# Designing a minibinder against a winged helix-turn-helix regulator

The target is a winged helix-turn-helix transcriptional regulator from a Pseudomonas species.

Target sequence: MGLILRKNKIERPTNCPLTDVVDLLSKAWALAIIWNLSILPRRFGELRHDLPTISARVLSIRLHELEARGLVVRQPMQSPPPSSQYVLSALSQDFLPILNDLTKIGHRLTNMTPEYNEFS

Starting binder: SESMRRGAKSVVAQYPDEEIEEQVKKAKKRIKRLERELKEYSKDKKMAKRYKLMIEFQKVLLKLLKERLKEVFKREGKPGVE

Here is the predicted structure of the unmutated complex.
Amino acid sequence: MGLILRKNKIERPTNCPLTDVVDLLSKAWALAIIWNLSILPRRFGELRHDLPTISARVLSIRLHELEARGLVVRQPMQSPPPSSQYVLSALSQDFLPILNDLTKIGHRLTNMTPEYNEFS
Amino acid sequence: SESMRRGAKSVVAQYPDEEIEEQVKKAKKRIKRLERELKEYSKDKKMAKRYKLMIEFQKVLLKLLKERLKEVFKREGKPGVE
Repeated sequence: MGLILRKNKIERPTNCPLTDVVDLLSKAWALAIIWNLSILPRRFGELRHDLPTISARVLSIRLHELEARGLVVRQPMQSPPPSSQYVLSALSQDFLPILNDLTKIGHRLTNMTPEYNEFS
Repeated sequence: SESMRRGAKSVVAQYPDEEIEEQVKKAKKRIKRLERELKEYSKDKKMAKRYKLMIEFQKVLLKLLKERLKEVFKREGKPGVE
């Protein structure tokens, strides 16, 4: 082993978890679906009610992608007619505090612009 | 309620045995935070209802995590969680 002359560069991570999360959540409706599922398990129709402008086809595609990426679990219900409910996965449970903080920041952004005072 | 129990069961099933004790602690922390934040929405009925539902689900999840932790400790001979 050679002499360690400098341990001096901050090495860039080769697998950045933030990049993976941003890629997934940047798709249309992904974050909104996750936020609504963070409340409690929801059936497909309940999600459509919560997100009234989403088409059924888009909702189905997004749920499939979120399930494939391990963020959502689809649970078939046994009662007729057959249906599914969706729940945030175990991994996604750690997302809840982050989602809540994002909501608080969103409220502040909606009520404030750099050029205007809310008391003007 | 049955929807919440089935959903919580599927989440608990995803954790390996060695993580269950930590997940009990995390669920307790999430509930405490949600209860604190619920007070911030006492005058916003829609948000308060959402927080109450989130707390309810997390409590169901915590109950199931505690039950599983007791089963894990039985197999390993450790005291159960309360």

All structures and binding effects here come from evaluating computer-modelled interfaces, not from measurement.

## Candidate 1

If Q to V at position 14 and Y to D at position 15 are the only changes to the starting binder, does binding remain the same?

Prediction: No, it decreases sharply. Binder Q14 and Y15, where helix 1 ends, rest against target A90 and hydrogen-bond to its backbone. Valine's side chain cannot hydrogen-bond and aspartate lacks the ring, which may matter, but the candidate cannot be placed reliably. The starting binder remains the parent sequence.

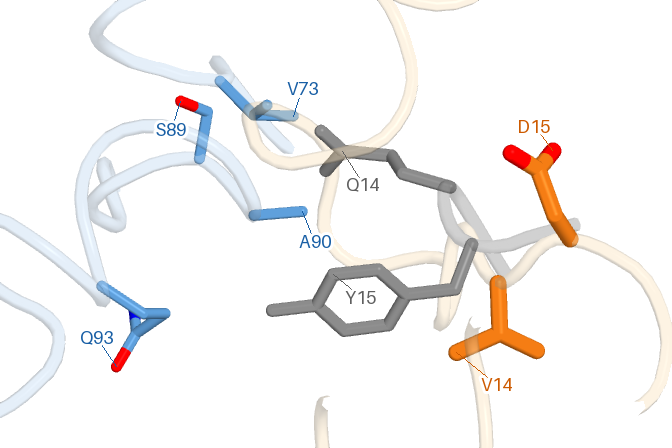
Q to V at position 14 and Y to D at position 15, overlaid on the earlier pose, with old side chains gray, new ones orange and target S89, A90 and Q93 blue. In every panel, a dashed line is a polar contact in that particular model; some don't hold up in repeat predictions, and the text doesn't count them.

## Candidate 2

Imagine the parent sequence with R to E at position 6 and S to L at position 10. How does its affinity compare?

Prediction: Higher. In helix 1, E6 keeps arginine's contacts with target Q75 and M77. Binder S10 only grazes the target's strand residues V73, Q75 and V87, whereas L10 settles against them. Leucine plausibly covers the nonpolar valines better, though neither substitution is tested alone. Both carry forward.

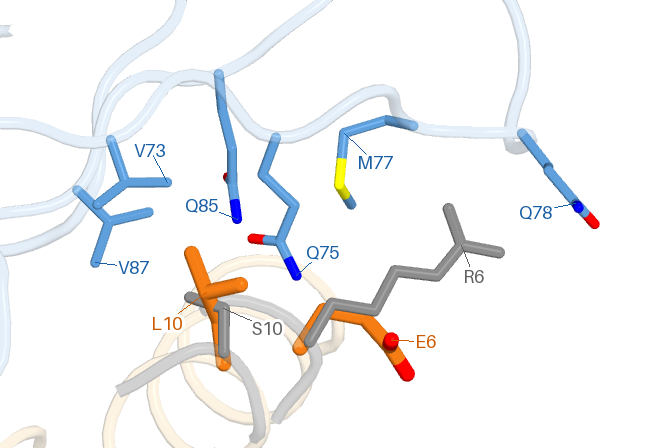
R to E at position 6 and S to L at position 10, with target V73, Q75, M77 and V87.

## Candidate 3

Does E to D at position 37, with V to I at position 60, weaken or strengthen binding?

Prediction: Strengthens. In helix 2, the shorter D37 keeps the salt bridge to target K104, adds a hydrogen bond to N100 and no longer crowds D101, perhaps easing repulsion. Binder Y41, D44 and Y51 gain contacts with target K104, H107 and N100, respectively. Position 60 makes no lasting contact but could contribute indirectly. Both substitutions are kept.

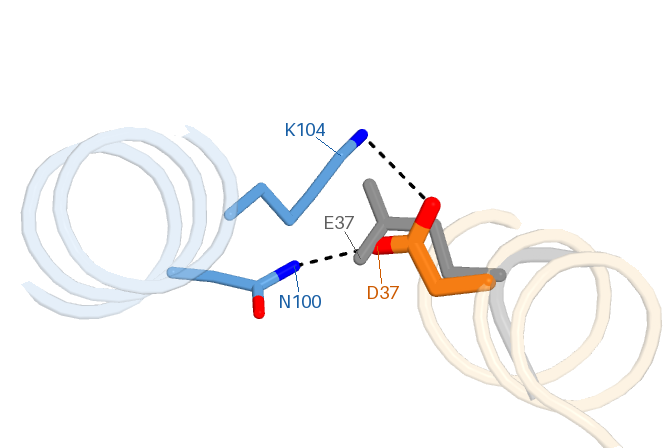
E to D at position 37, with target N100 and K104.

## Candidate 4

Is L to N at position 10, with L to M at position 53, a gain, a loss or neutral for binding?

Prediction: Loss. Binder N10 still touches target Q75 but leaves V73 and V87, while M53 in helix 3 keeps target I39 and adds L40. Uncovering the valines seems the likelier cause. The parent sequence stands.

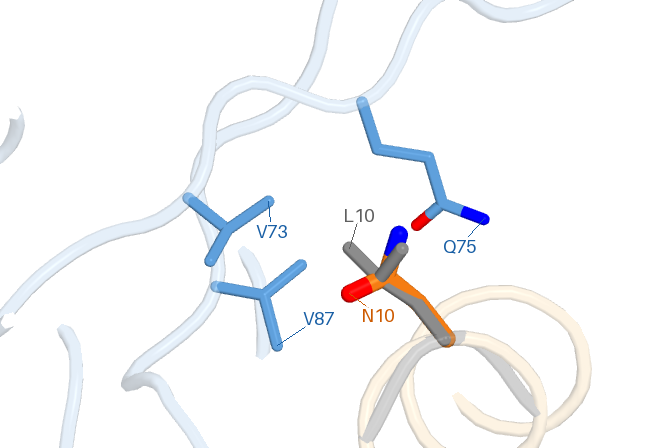
L to N at position 10, with target V73, Q75 and V87.

## Candidate 5

If Q to L at position 14 and M to Q at position 54 are the only differences, does binding remain the same?

Prediction: No, it falls greatly. Binder L14 gives up target A90, including the hydrogen bond, and touches V73 instead. In helix 3, Q54 trades nonpolar contact with target I39 and L96 for hydrogen bonds to S38 and N100. Either exchange could be costly, and neither is kept.

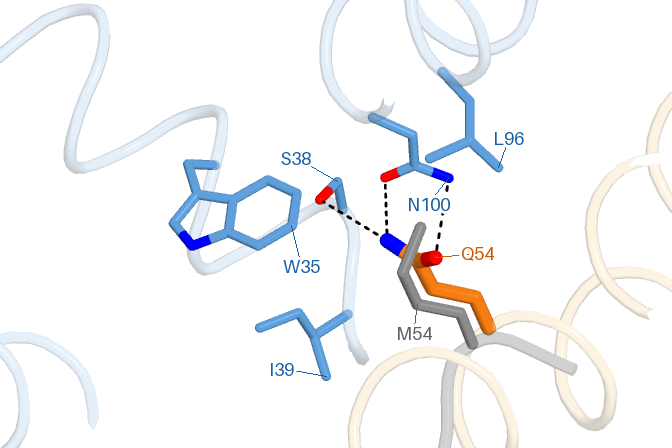
M to Q at position 54, with target S38, I39, L96 and N100.

## Candidate 6

Imagine E to L at position 2 together with Q to N at position 58. How does affinity compare with the parent sequence?

Prediction: Much lower. Binder E2 only brushes target M77 and S79, while Q58 in helix 3 hydrogen-bonds to target Q93. The shorter asparagine may not reach, but without a dependable structure this is conjecture. Both are dropped.

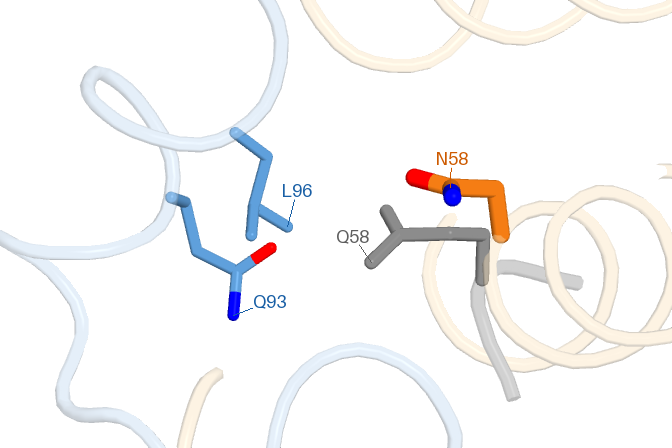
Q to N at position 58, with target Q93 and L96.

## Candidate 7

Does E to A at position 6, with R to H at position 33, weaken or strengthen binding?

Prediction: Neither; it is steady. Binder A6 still touches target M77 and keeps the backbone hydrogen bond to Q75. In helix 2, H33 loses both arginine's salt bridge to target D101 and its closeness to the like-charged K104, effects that may cancel. The parent sequence stays.

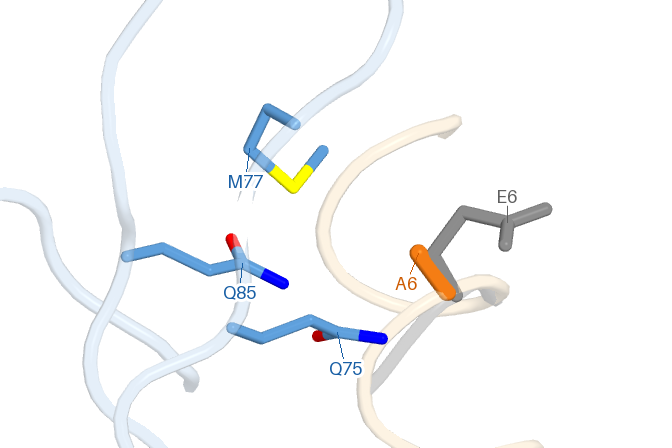
E to A at position 6, with target Q75, M77 and Q85.

## Candidate 8

Is M to R at position 4, with Y to N at position 41, a gain, a loss or neutral?

Prediction: Loss. Binder M4 lies against target L40, whereas the charged R4 merely skims target P41. In helix 2, N41 loses tyrosine's contacts with target K104 and H107, and binder D37 and D44 lose hydrogen bonds. Poorer packing at either site could be responsible. Neither is kept.

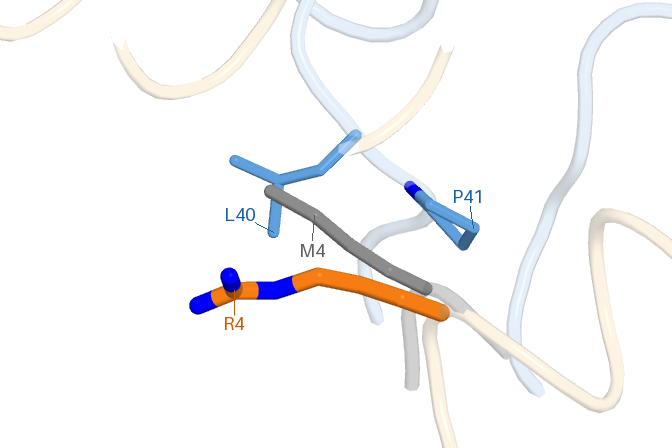
M to R at position 4, with target L40 and P41.

## Candidate 9

If F to Y at position 57 is the only difference, does binding remain the same?

Prediction: No, it increases. This helix 3 ring keeps target P41 and now reaches L40 in the same loop. Binder M54 and Q58 gain target W35 and L96, respectively, although binder L10 loses target V87. No hydrogen bond from the new hydroxyl to the target appears, so better seating of the helix may explain the gain. Y57 joins the parent sequence.

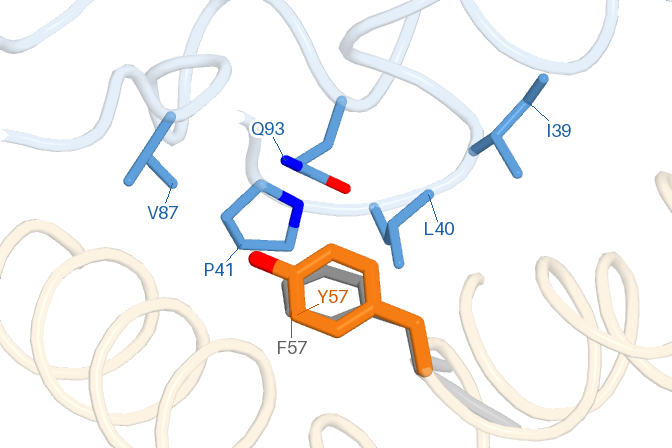
F to Y at position 57, with target I39, L40 and P41.

## Candidate 10

Imagine a binder differing only by G to P at position 80. How does its affinity compare?

Prediction: Roughly unchanged. Neither residue in this tail loop holds onto the target, so proline's stiffness probably matters little. Binder E2 loses a hydrogen bond to target S79 without evident cost. G80 stays.

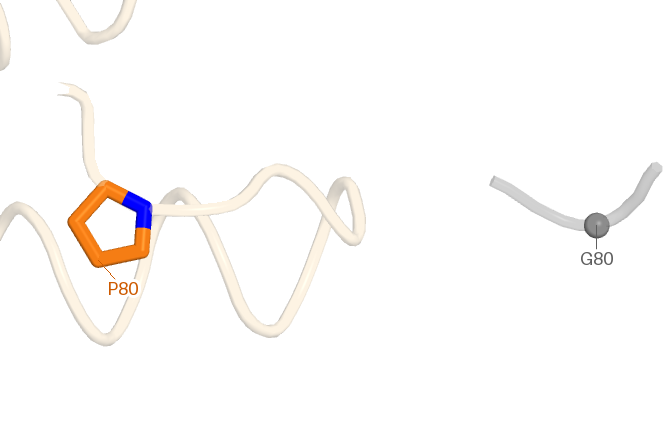
G to P at position 80, with the old binder overlaid on the new pose.

## Candidate 11

Does E to Q at position 6, with E to D at position 82, weaken or strengthen binding?

Prediction: Neither. Binder Q6 meets target Q75 and M77 just as arginine, glutamate and alanine do, suggesting that charge matters little here. Position 82, ending the tail, has no persistent contact. Neither is adopted.

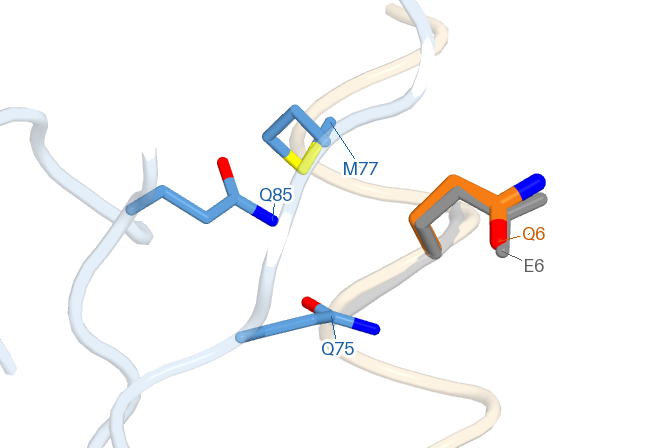
E to Q at position 6, with target Q75, M77 and Q85.

## Candidate 12

Is M to F at position 54, with Y to G at position 57, a gain, a loss or neutral?

Prediction: A large loss. Binder F54 touches target L96 and N100 but loses W35 and I39, perhaps because a rigid ring fits less well than flexible methionine. G57 abandons target L40 and P41, and glycine may also loosen helix 3. Binder S3 loses its hydrogen bonds to target Q85 too. Both substitutions are discarded.

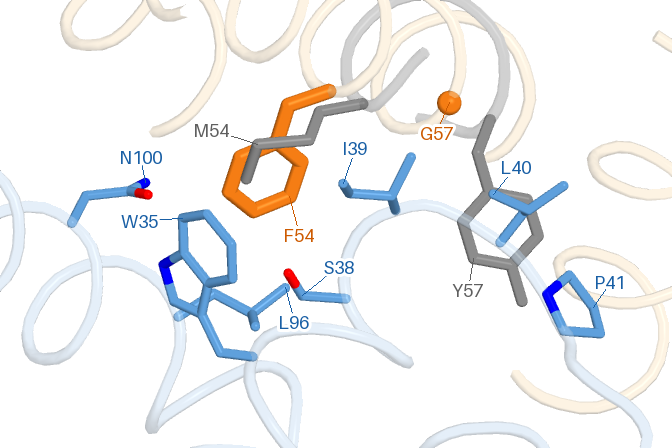
M to F at position 54 and Y to G at position 57, with target W35, I39, L40, P41 and L96.

## Candidate 13

If V to I at position 11 and Y to L at position 15 are the only differences, does binding remain the same?

Prediction: Yes, approximately. In helix 1, I11 keeps target A90 and exchanges Q93 for V87. Binder L15 loses tyrosine's hydrogen bond but still leans on A90, so nonpolar contact may suffice there. The parent sequence is unchanged.

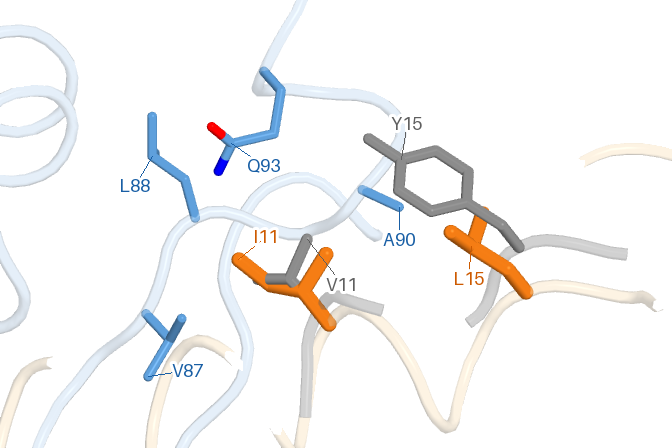
V to I at position 11 and Y to L at position 15, with target V87, A90 and Q93.

## Candidate 14

Imagine only K to E at position 9. How does affinity compare?

Prediction: Comparable. This helix 1 position has no regular target partner with either charge, which probably explains the indifference. Binder K9 stays.

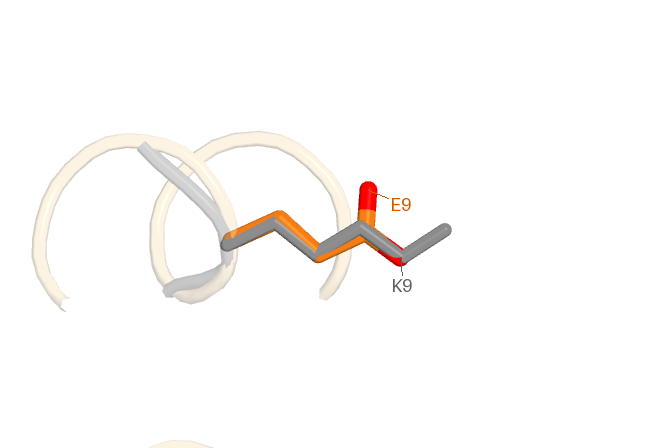
K to E at position 9 of the binder.

## Candidate 15

Does G to S at position 7, with M to Y at position 54, weaken or strengthen binding?

Prediction: Weakens, greatly. Binder G7 in helix 1 lightly touches target P41, Q75, Q85 and V87, while binder M54 nestles among target W35, I39 and L96. Added bulk could crowd either site, but no reliable bound structure emerges to show this. Neither is kept.

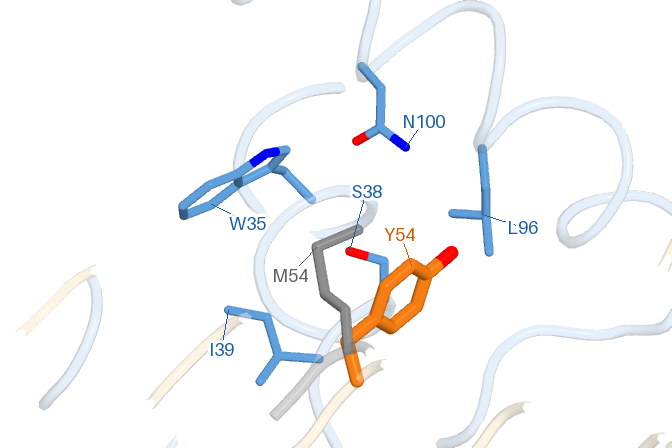
M to Y at position 54, with target W35, I39 and L96.

## Candidate 16

Is E to H at position 2, with L to F at position 34, a gain, a loss or neutral?

Prediction: Neutral. Binder H2 loses the hydrogen bond to target S79. In helix 2, F34 keeps target L96 and adds N100, but binder M54 and Q58 lose L96, and M54 also leaves target W35. The ring may simply redistribute packing. Neither is adopted.

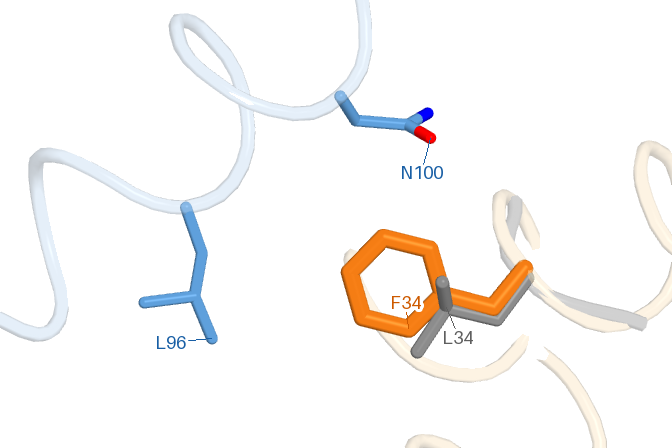
L to F at position 34, with target L96 and N100.

## What the target wants

The best design is candidate 9, predicted to bind far better than the start. It carries the new residues E6, L10, D37, Y57 and I60.

Final binder: SESMREGAKLVVAQYPDEEIEEQVKKAKKRIKRLERDLKEYSKDKKMAKRYKLMIEYQKILLKLLKERLKEVFKREGKPGVE

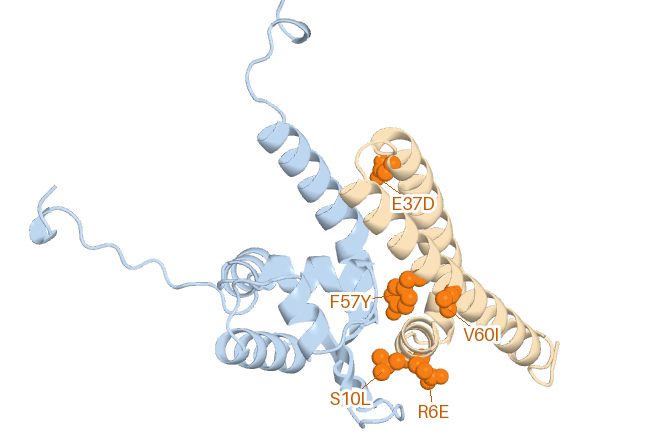
The final complex, with the target pale blue, the binder pale orange and side chains that differ from the start as orange spheres.

The predictions favor nonpolar contact at three sites: leucine at binder position 10 beside target V73, methionine at 54 among target W35, I39 and L96, and tyrosine at 57 against target L40 and P41. Only the tyrosine's benefit is isolated; the other preferences are inferred from paired substitutions.

Around these sites, they favor binder Q14 hydrogen-bonding to target A90, the short acid D37 between target N100 and K104, and Y41 against target K104 and H107, with binder M4 and Q58 retained and tyrosine or leucine at 15. Binder positions 6, 9, 80 and 82 appear tolerant.

They disfavor candidates that put a small polar residue at 10 or 41, make 14 nonpolar, remove the ring at 57, or replace M54 with a polar or aromatic side chain.